# Substitutions in a minibinder against ribonuclease P protein

The target is the ribonuclease P protein component of a Syntrophomonadaceae bacterium.

Target sequence: MLNKDYRINKKKDYNNIYDKGKKIPGKYMVVFIAASQCEHSRFGIVASKKVGHAVERNLAKRRLRTVIYQNMGEIKDKVDVIVVARPAIKNAGWDQVNDDYRRIMRRAGLC

Starting binder sequence: DYEALVEAQVEKWSRTFRYVKKILGKSSSKYSSKEQEEARALFQKLSNRAAKFDLENDNPALDKLVDSIDAFQ

Co-folded model of the target and the binder:
Amino acid sequence: MLNKDYRINKKKDYNNIYDKGKKIPGKYMVVFIAASQCEHSRFGIVASKKVGHAVERNLAKRRLRTVIYQNMGEIKDKVDVIVVARPAIKNAGWDQVNDDYRRIMRRAGLC
Amino acid sequence: DYEALVEAQVEKWSRTFRYVKKILGKSSSKYSSKEQEEARALFQKLSNRAAKFDLENDNPALDKLVDSIDAFQ
Repeated sequence: MLNKDYRINKKKDYNNIYDKGKKIPGKYMVVFIAASQCEHSRFGIVASKKVGHAVERNLAKRRLRTVIYQNMGEIKDKVDVIVVARPAIKNAGWDQVNDDYRRIMRRAGLC
Repeated sequence: DYEALVEAQVEKWSRTFRYVKKILGKSSSKYSSKEQEEARALFQKLSNRAAKFDLENDNPALDKLVDSIDAFQ
């Protein structure tokens, strides 16, 4: 899906994006966006412990990875993006999560 | 007591949020452009840090603070 080069892997990079990124909350997720330090966009996915136990958190992360992958070709700029699943995601269908992500990215001026 | 530490941090950020709301809210015309710019920077920092802390901690007061910040944004 997302290969290693397109992932945010370092804790330092996550902390920098949390500290300096633009935060855009949605219904099912919160997104942090900063300028990329790479020649392409990178993505990180986090599930709050409020989402549930490991099974629920892993499912939420898989759904968000799919949404990111399906939309990454439409991103206008080179950005680092952290997507944080909110507990409400457990009650959402595919289309609702995808629409929320796209709305957030439009609000950020990225698609 | 770790819960007490969490609640102390929430109280500190709540005070910062009230300060920021005063400068950026309804009465913003009372404040200089510099004061408003500094408050916006402080608000972004507060908003991001509270949201990150909320990922790491399950606390009702923290939940309410983050929700209030998001509604103001």

Every structure and binding outcome described here is computed, and none is measured.

## Gln44 to Arg, Lys52 to His

Relative to the parent sequence (the best design so far), this mutant is predicted to bind worse. In the parent's helix 2, Gln44 hydrogen-bonds to the backbone of target Lys20 and Gly21, and Lys52 rests against target Tyr18. The mutant cannot be placed reliably, so neither substitution can be singled out. The parent stays.

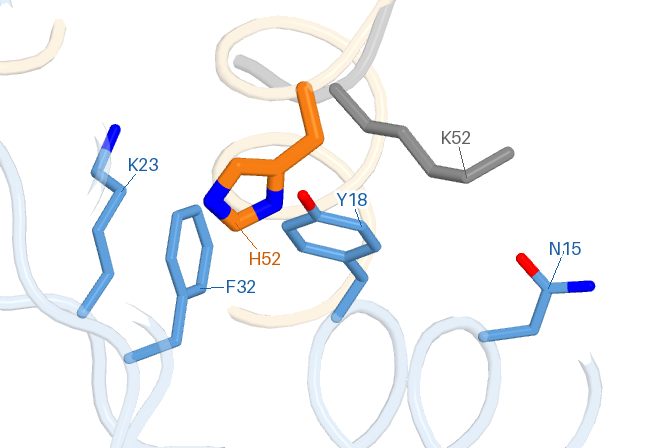
Lys52 to His, overlaid on the parent's pose near target Tyr18, with the old side chain gray, the new one orange and target residues blue. These views use one predicted model apiece and draw its polar contacts as dashes; the discussion ignores those that don't recur across predictions.

## Glu56 to His, Gln73 to Leu

For this mutant, predicted affinity stays about level. Binder position 56 goes from grazing target Lys49 to making no lasting contact. At the C-terminus, Leu73 still lies against target Pro25 but cannot make glutamine's hydrogen bond to the target Lys23 backbone. Elsewhere, binder Ala51 meets target Lys23 and binder Lys52 pairs with target Asp19, while binder Leu55 leaves target Val84. These shifts may cancel, and neither substitution is kept.

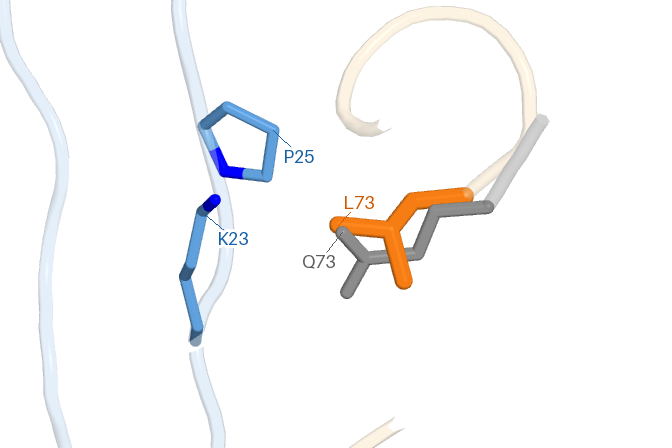
Gln73 to Leu beside target Lys23 and Pro25.

## Gln44 to Leu, Lys52 to Tyr

One would expect this mutant to bind more weakly than the parent. Leucine has no polar group to replace Gln44's hydrogen bonds to the target backbone, and tyrosine brings a rigid ring where flexible Lys52 lay against target Tyr18. Either could matter, but the modelled complex is too uncertain to tell. Both are dropped.

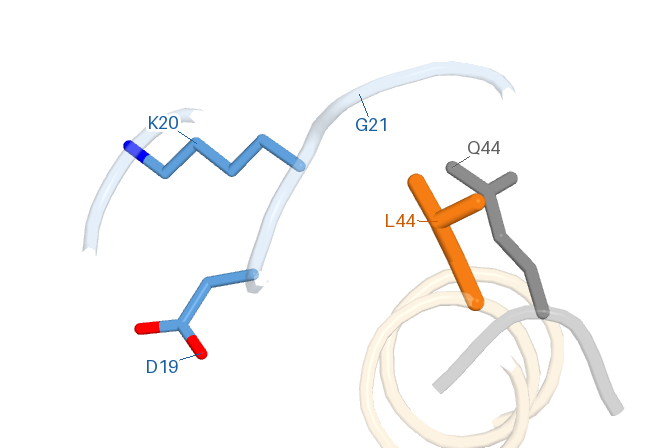
Gln44 to Leu beside target Asp19, Lys20 and Gly21.

## Ser68 to Glu, Asp70 to Ser

This pair in helix 3 is predicted to reduce affinity. Binder Ser68 has no lasting contact, whereas Asp70 forms a salt bridge with target Lys23 and sits against target Pro25. No dependable binding mode emerges. Losing the charge at 70 is a plausible cause, with Glu68 apparently unable to compensate. The parent stays.

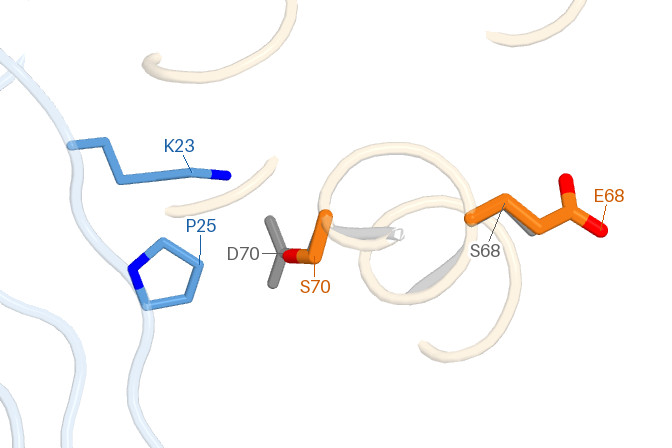
Asp70 to Ser and Ser68 to Glu, overlaid on the parent's pose near target Lys23 and Pro25.

## Lys52 to Ser, Asp70 to Ala

Relative to the parent, this mutant is expected to bind worse. Serine offers little surface to target Tyr18, and alanine cannot form a salt bridge with target Lys23. With both sites trimmed and the binder's placement unresolved, their contributions cannot be separated. Neither is kept.

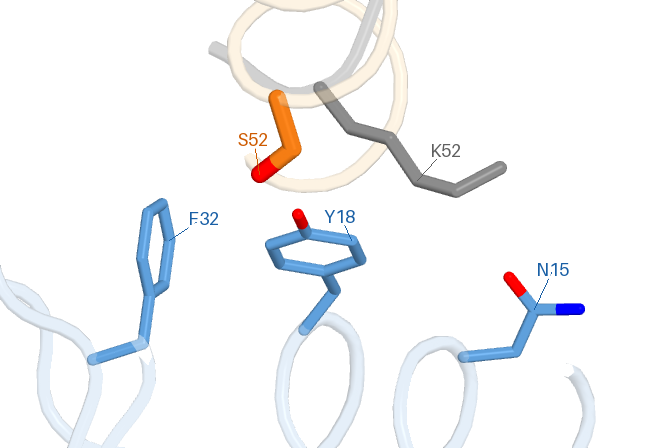
Lys52 to Ser near target Asn15, Tyr18 and Phe32.

## Ala51 to Leu, Lys52 to Arg

Predicted affinity falls for this mutant. Binder Ala51 only brushes target Lys23 and Phe32, and leucine adds branched bulk there. Arginine preserves the charge next to target Tyr18 but has a broader tip. The model settles on no clear complex, and the old contacts do not explain why. The parent stays.

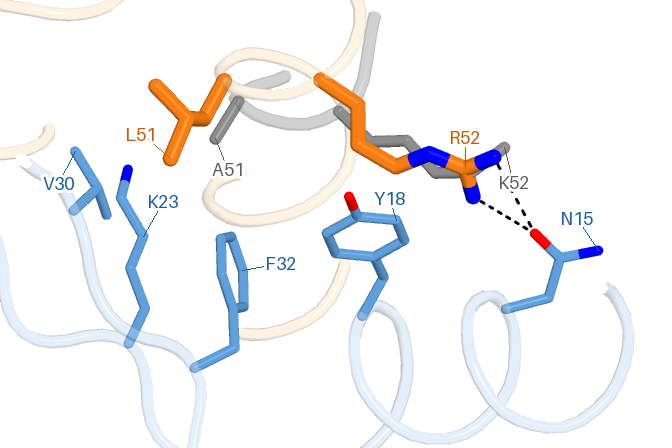
Ala51 to Leu and Lys52 to Arg near target Tyr18, Lys23 and Phe32.

## Asn48 to Trp, Glu56 to Gln

One would expect weaker binding from this mutant. Binder Asn48 hydrogen-bonds to the backbone of target Tyr18 and Gly21 and touches target Phe32, whereas Glu56 is peripheral. The mutant's position is uncertain, but a large indole seems unlikely to reproduce the close polar fit of a small amide. Both are dropped.

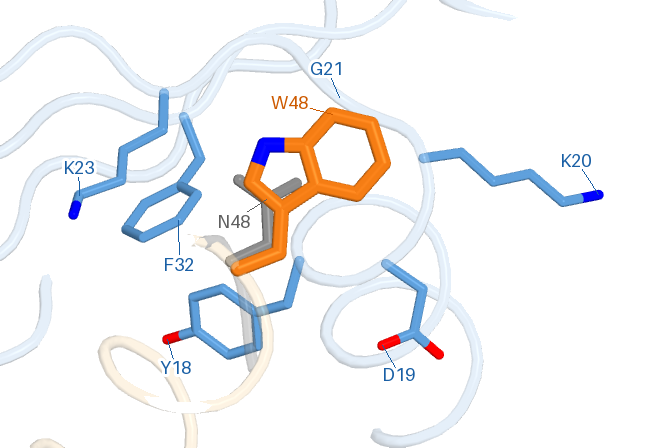
Asn48 to Trp near target Tyr18, Gly21 and Phe32.

## Asn48 to Lys, Glu56 to Gln

This pair is predicted to lower affinity, again without a trustworthy complex. Lysine can donate hydrogen bonds, but it is longer than Asn48 and brings positive charge toward a lysine-rich stretch of the target. Loss of the amide is the likelier cause, although Gln56 accompanies both replacements. The parent stays.

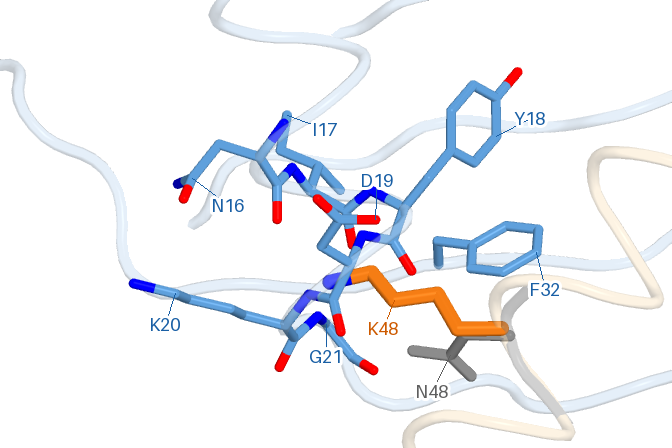
Asn48 to Lys, overlaid on the parent's pose near target Tyr18, Lys20 and Gly21.

## Lys52 to Met, Glu56 to Ala

This mutant is predicted to bind worse than the parent. Methionine could in principle cover target Tyr18 as lysine does, and Glu56 makes only glancing contact with target Lys49. Yet no reliable arrangement is found, a result these contacts leave unexplained. Neither substitution is kept.

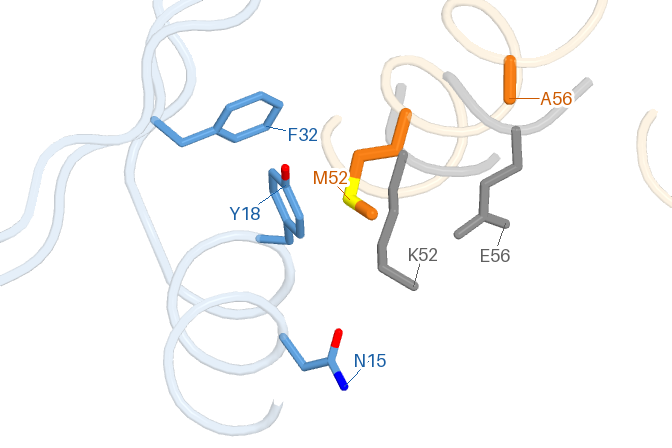
Lys52 to Met and Glu56 to Ala, with target Asn15, Tyr18 and Phe32.

## Asp54 to Tyr, Asp63 to Ser

For this mutant, predicted affinity rises. Both binder aspartates, in helices 2 and 3 respectively, form salt bridges with target Lys50 in the parent. Tyr54 instead lies against that lysine and makes a backbone hydrogen bond to it, while Ser63 has no lasting contact. Binder Asn57 also gains a backbone hydrogen bond to target Lys50, and binder Asp70 a salt bridge with target Arg86.

An aromatic ring can shelter lysine's hydrocarbon stem, which may be worth more than exposed charge pairs, though neither substitution is tested alone. This mutant becomes the parent.

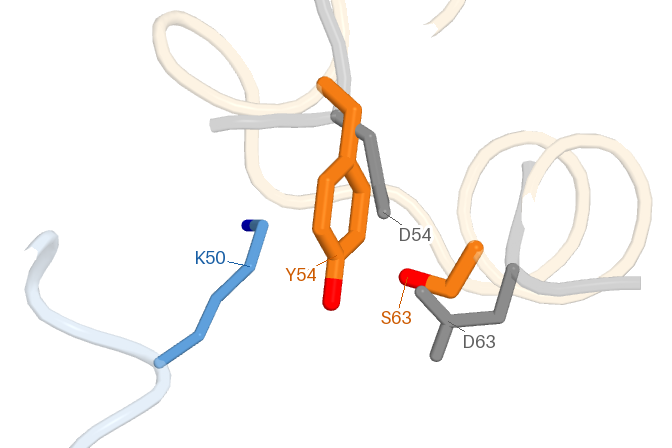
Asp54 to Tyr and Asp63 to Ser with target Lys50.

## Asn48 to Tyr, Tyr54 to Pro

One would expect this mutant to bind far more weakly than the new parent. It removes the amide that bonds to the backbone of target Tyr18 and Gly21, along with the ring against target Lys50. Proline also lacks a backbone NH and may distort helix 2. The complex is unresolved, and both substitutions are dropped.

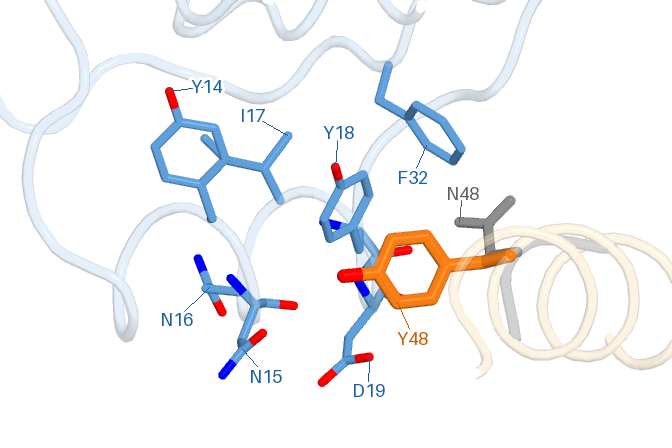
Asn48 to Tyr, overlaid on the parent's pose near target Tyr18, Asp19 and Phe32.

## Lys12 to Glu, Ala51 to Phe

This pair is predicted to enhance affinity greatly. Binder Ala51 reaches only target Lys23, whereas Phe51 also meets Val30, Phe32 and Val84 on the target's strands. Nearby, binder Gln44 regains its hydrogen bonds to the backbone of target Lys20 and Gly21, and binder Asn48 its contact with target Phe32.

Filling this hydrophobic patch is the likeliest explanation. The earlier Leu51 mutant suggests that added bulk may not suffice, though it also carried Arg52 and had a different parent. Position 12 in helix 1 makes no steady contact either way, but the charge reversal could help indirectly against this basic target. Both are carried forward.

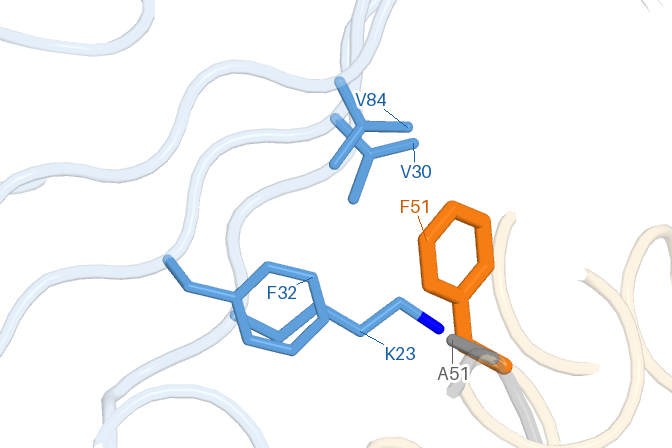
Ala51 to Phe with target Lys23, Val30, Phe32 and Val84.

## Leu55 to Lys, Asp70 to Asn

Relative to the parent, this mutant is predicted to bind far worse. Lysine introduces charge where binder Leu55 touches nonpolar target Val84. Asparagine keeps the size of Asp70 but cannot form its salt bridges with target Lys23 and Arg86. Either could explain why the binder no longer docks convincingly. The parent stays.

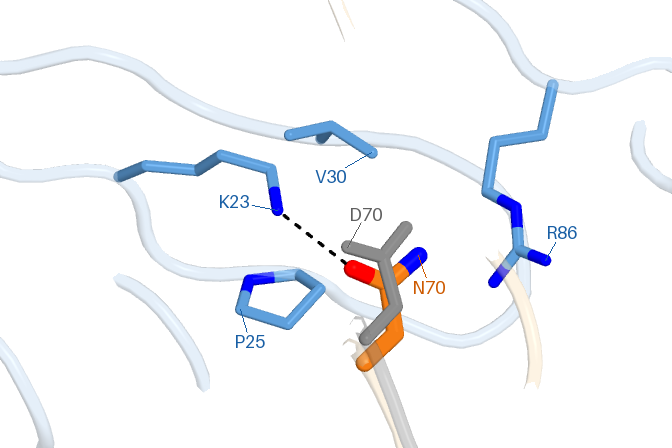
Asp70 to Asn near target Lys23, Pro25 and Arg86.

## Leu55 to Met, Ser63 to Asp

Predicted affinity stays roughly level for this mutant. Met55 keeps the contact with target Val84 and extends to target Tyr18, suggesting that this site accepts another hydrophobic side chain. Asp63 restores the salt bridge to target Lys50. The added contacts bring no evident gain, and neither substitution is kept.

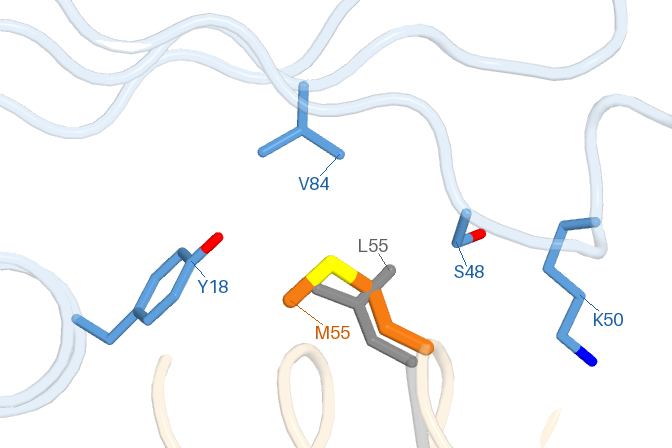
Leu55 to Met near target Tyr18, Ser48, Lys50 and Val84.

## Phe51 to Asp, Asp70 to Asn

One would expect far weaker binding from this mutant. Aspartate replaces the ring against target Val30, Phe32 and Val84 with a charge that is costly to bury, while Asn70 again removes the charge facing target Lys23 and Arg86. No credible complex is available to apportion the loss. Both are dropped.

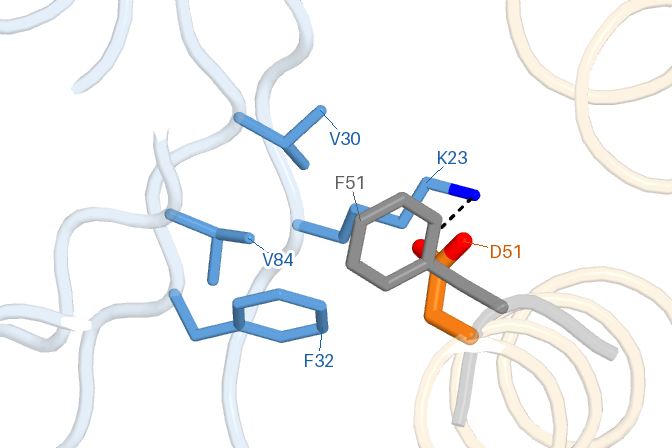
Phe51 to Asp with target Lys23, Val30, Phe32 and Val84.

## Glu7 to Asp, Ser14 to Ala

This pair is predicted to be about neutral for affinity. Both positions lie in binder helix 1 and make no sustained target contact before or after, which probably explains the tolerance. The parent stays.

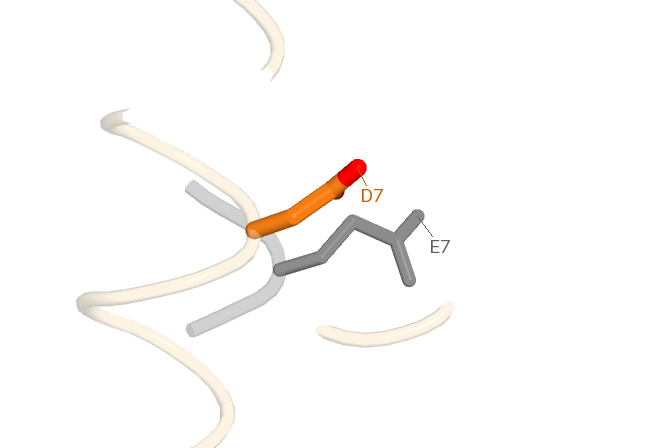
Glu7 to Asp, with no target residue close enough to draw.

## Glu56 to Lys, Lys64 to Ala

This mutant is expected to bind about as well as the parent. Neither position 56 in helix 2 nor position 64 in helix 3 engages the target steadily with either side chain, so their charges seem to matter little. Neither substitution is kept.

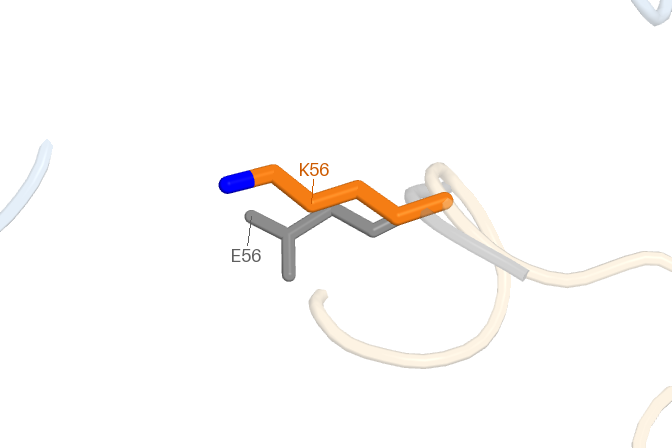
Glu56 to Lys, with no target residue close enough to draw.

## Lys52 to Val, Glu56 to Lys

For this mutant, predicted affinity rises. In the parent, Lys52 hydrogen-bonds to target Asn15 and leans on target Tyr18. Val52 gives up the hydrogen bond but keeps the ring contact, while Lys56 stays clear of the target.

Since Lys56 was part of the preceding neutral pair, valine is the likelier contributor, perhaps as a compact nonpolar partner for the ring. Earlier mutants with His, Tyr, Ser, Arg or Met here fared worse in the predictions, but each carried another substitution and lacked Phe51 and Tyr54, so no general rule follows. Both substitutions are kept.

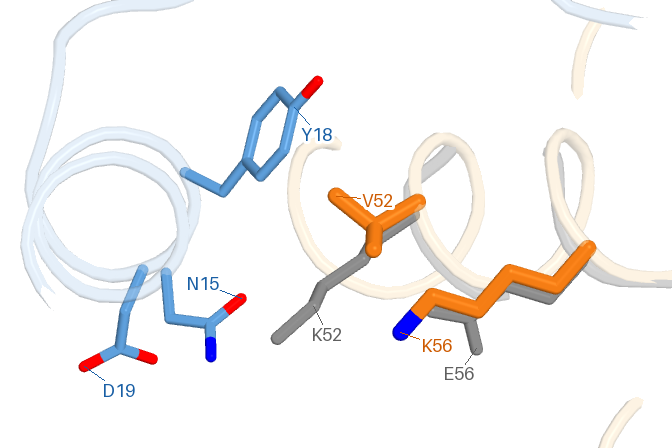
Lys52 to Val and Glu56 to Lys, with target Asn15, Tyr18 and Asp19.

## The resulting design

The best design combines Lys12 to Glu, Ala51 to Phe, Lys52 to Val, Asp54 to Tyr, Glu56 to Lys and Asp63 to Ser. It is predicted to bind far better than the starting sequence, with a confidently modelled interface.

Final binder sequence: DYEALVEAQVEEWSRTFRYVKKILGKSSSKYSSKEQEEARALFQKLSNRAFVFYLKNDNPALSKLVDSIDAFQ

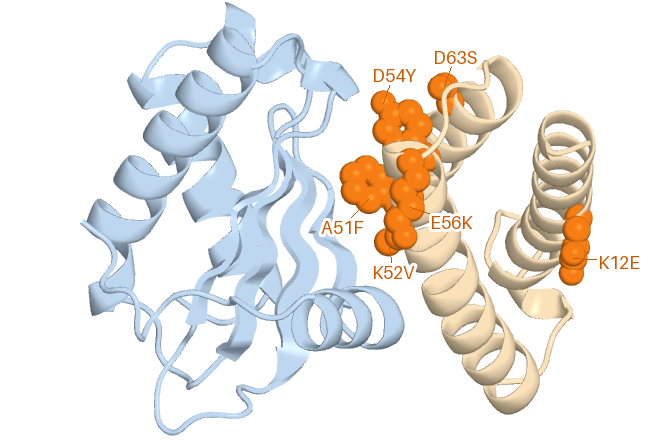
The final complex, with the target pale blue, the binder pale orange and side chains that differ from the start as orange spheres.

## What this target wants from a binder

The predictions favor a hydrophobic center on binder helix 2: phenylalanine at 51 against target Lys23, Val30, Phe32 and Val84, valine at 52 against target Tyr18, and leucine or methionine at 55 against target Val84. At target Lys50, they favor binder Tyr54 alongside the lysine, supported by the backbone of binder Asn57 and a salt bridge from binder Asp58.

Polar contacts surround this center. The amides of binder Gln44 and Asn48 bond to the target backbone at Gly21, with Asn48 also reaching target Tyr18. Binder Ser47 bonds to target Lys23, binder Arg49 pairs with target Asp19, and binder Asp70 pairs with target Lys23 and Arg86. Binder positions 7, 14, 56, 64 and 73 appear more tolerant.

The predictions disfavor charge at 51 or 55, proline at 54, replacing the amides at 44 or 48, and neutralizing Asp70. Each of these cautions rests on paired substitutions, so the individual costs remain inferred.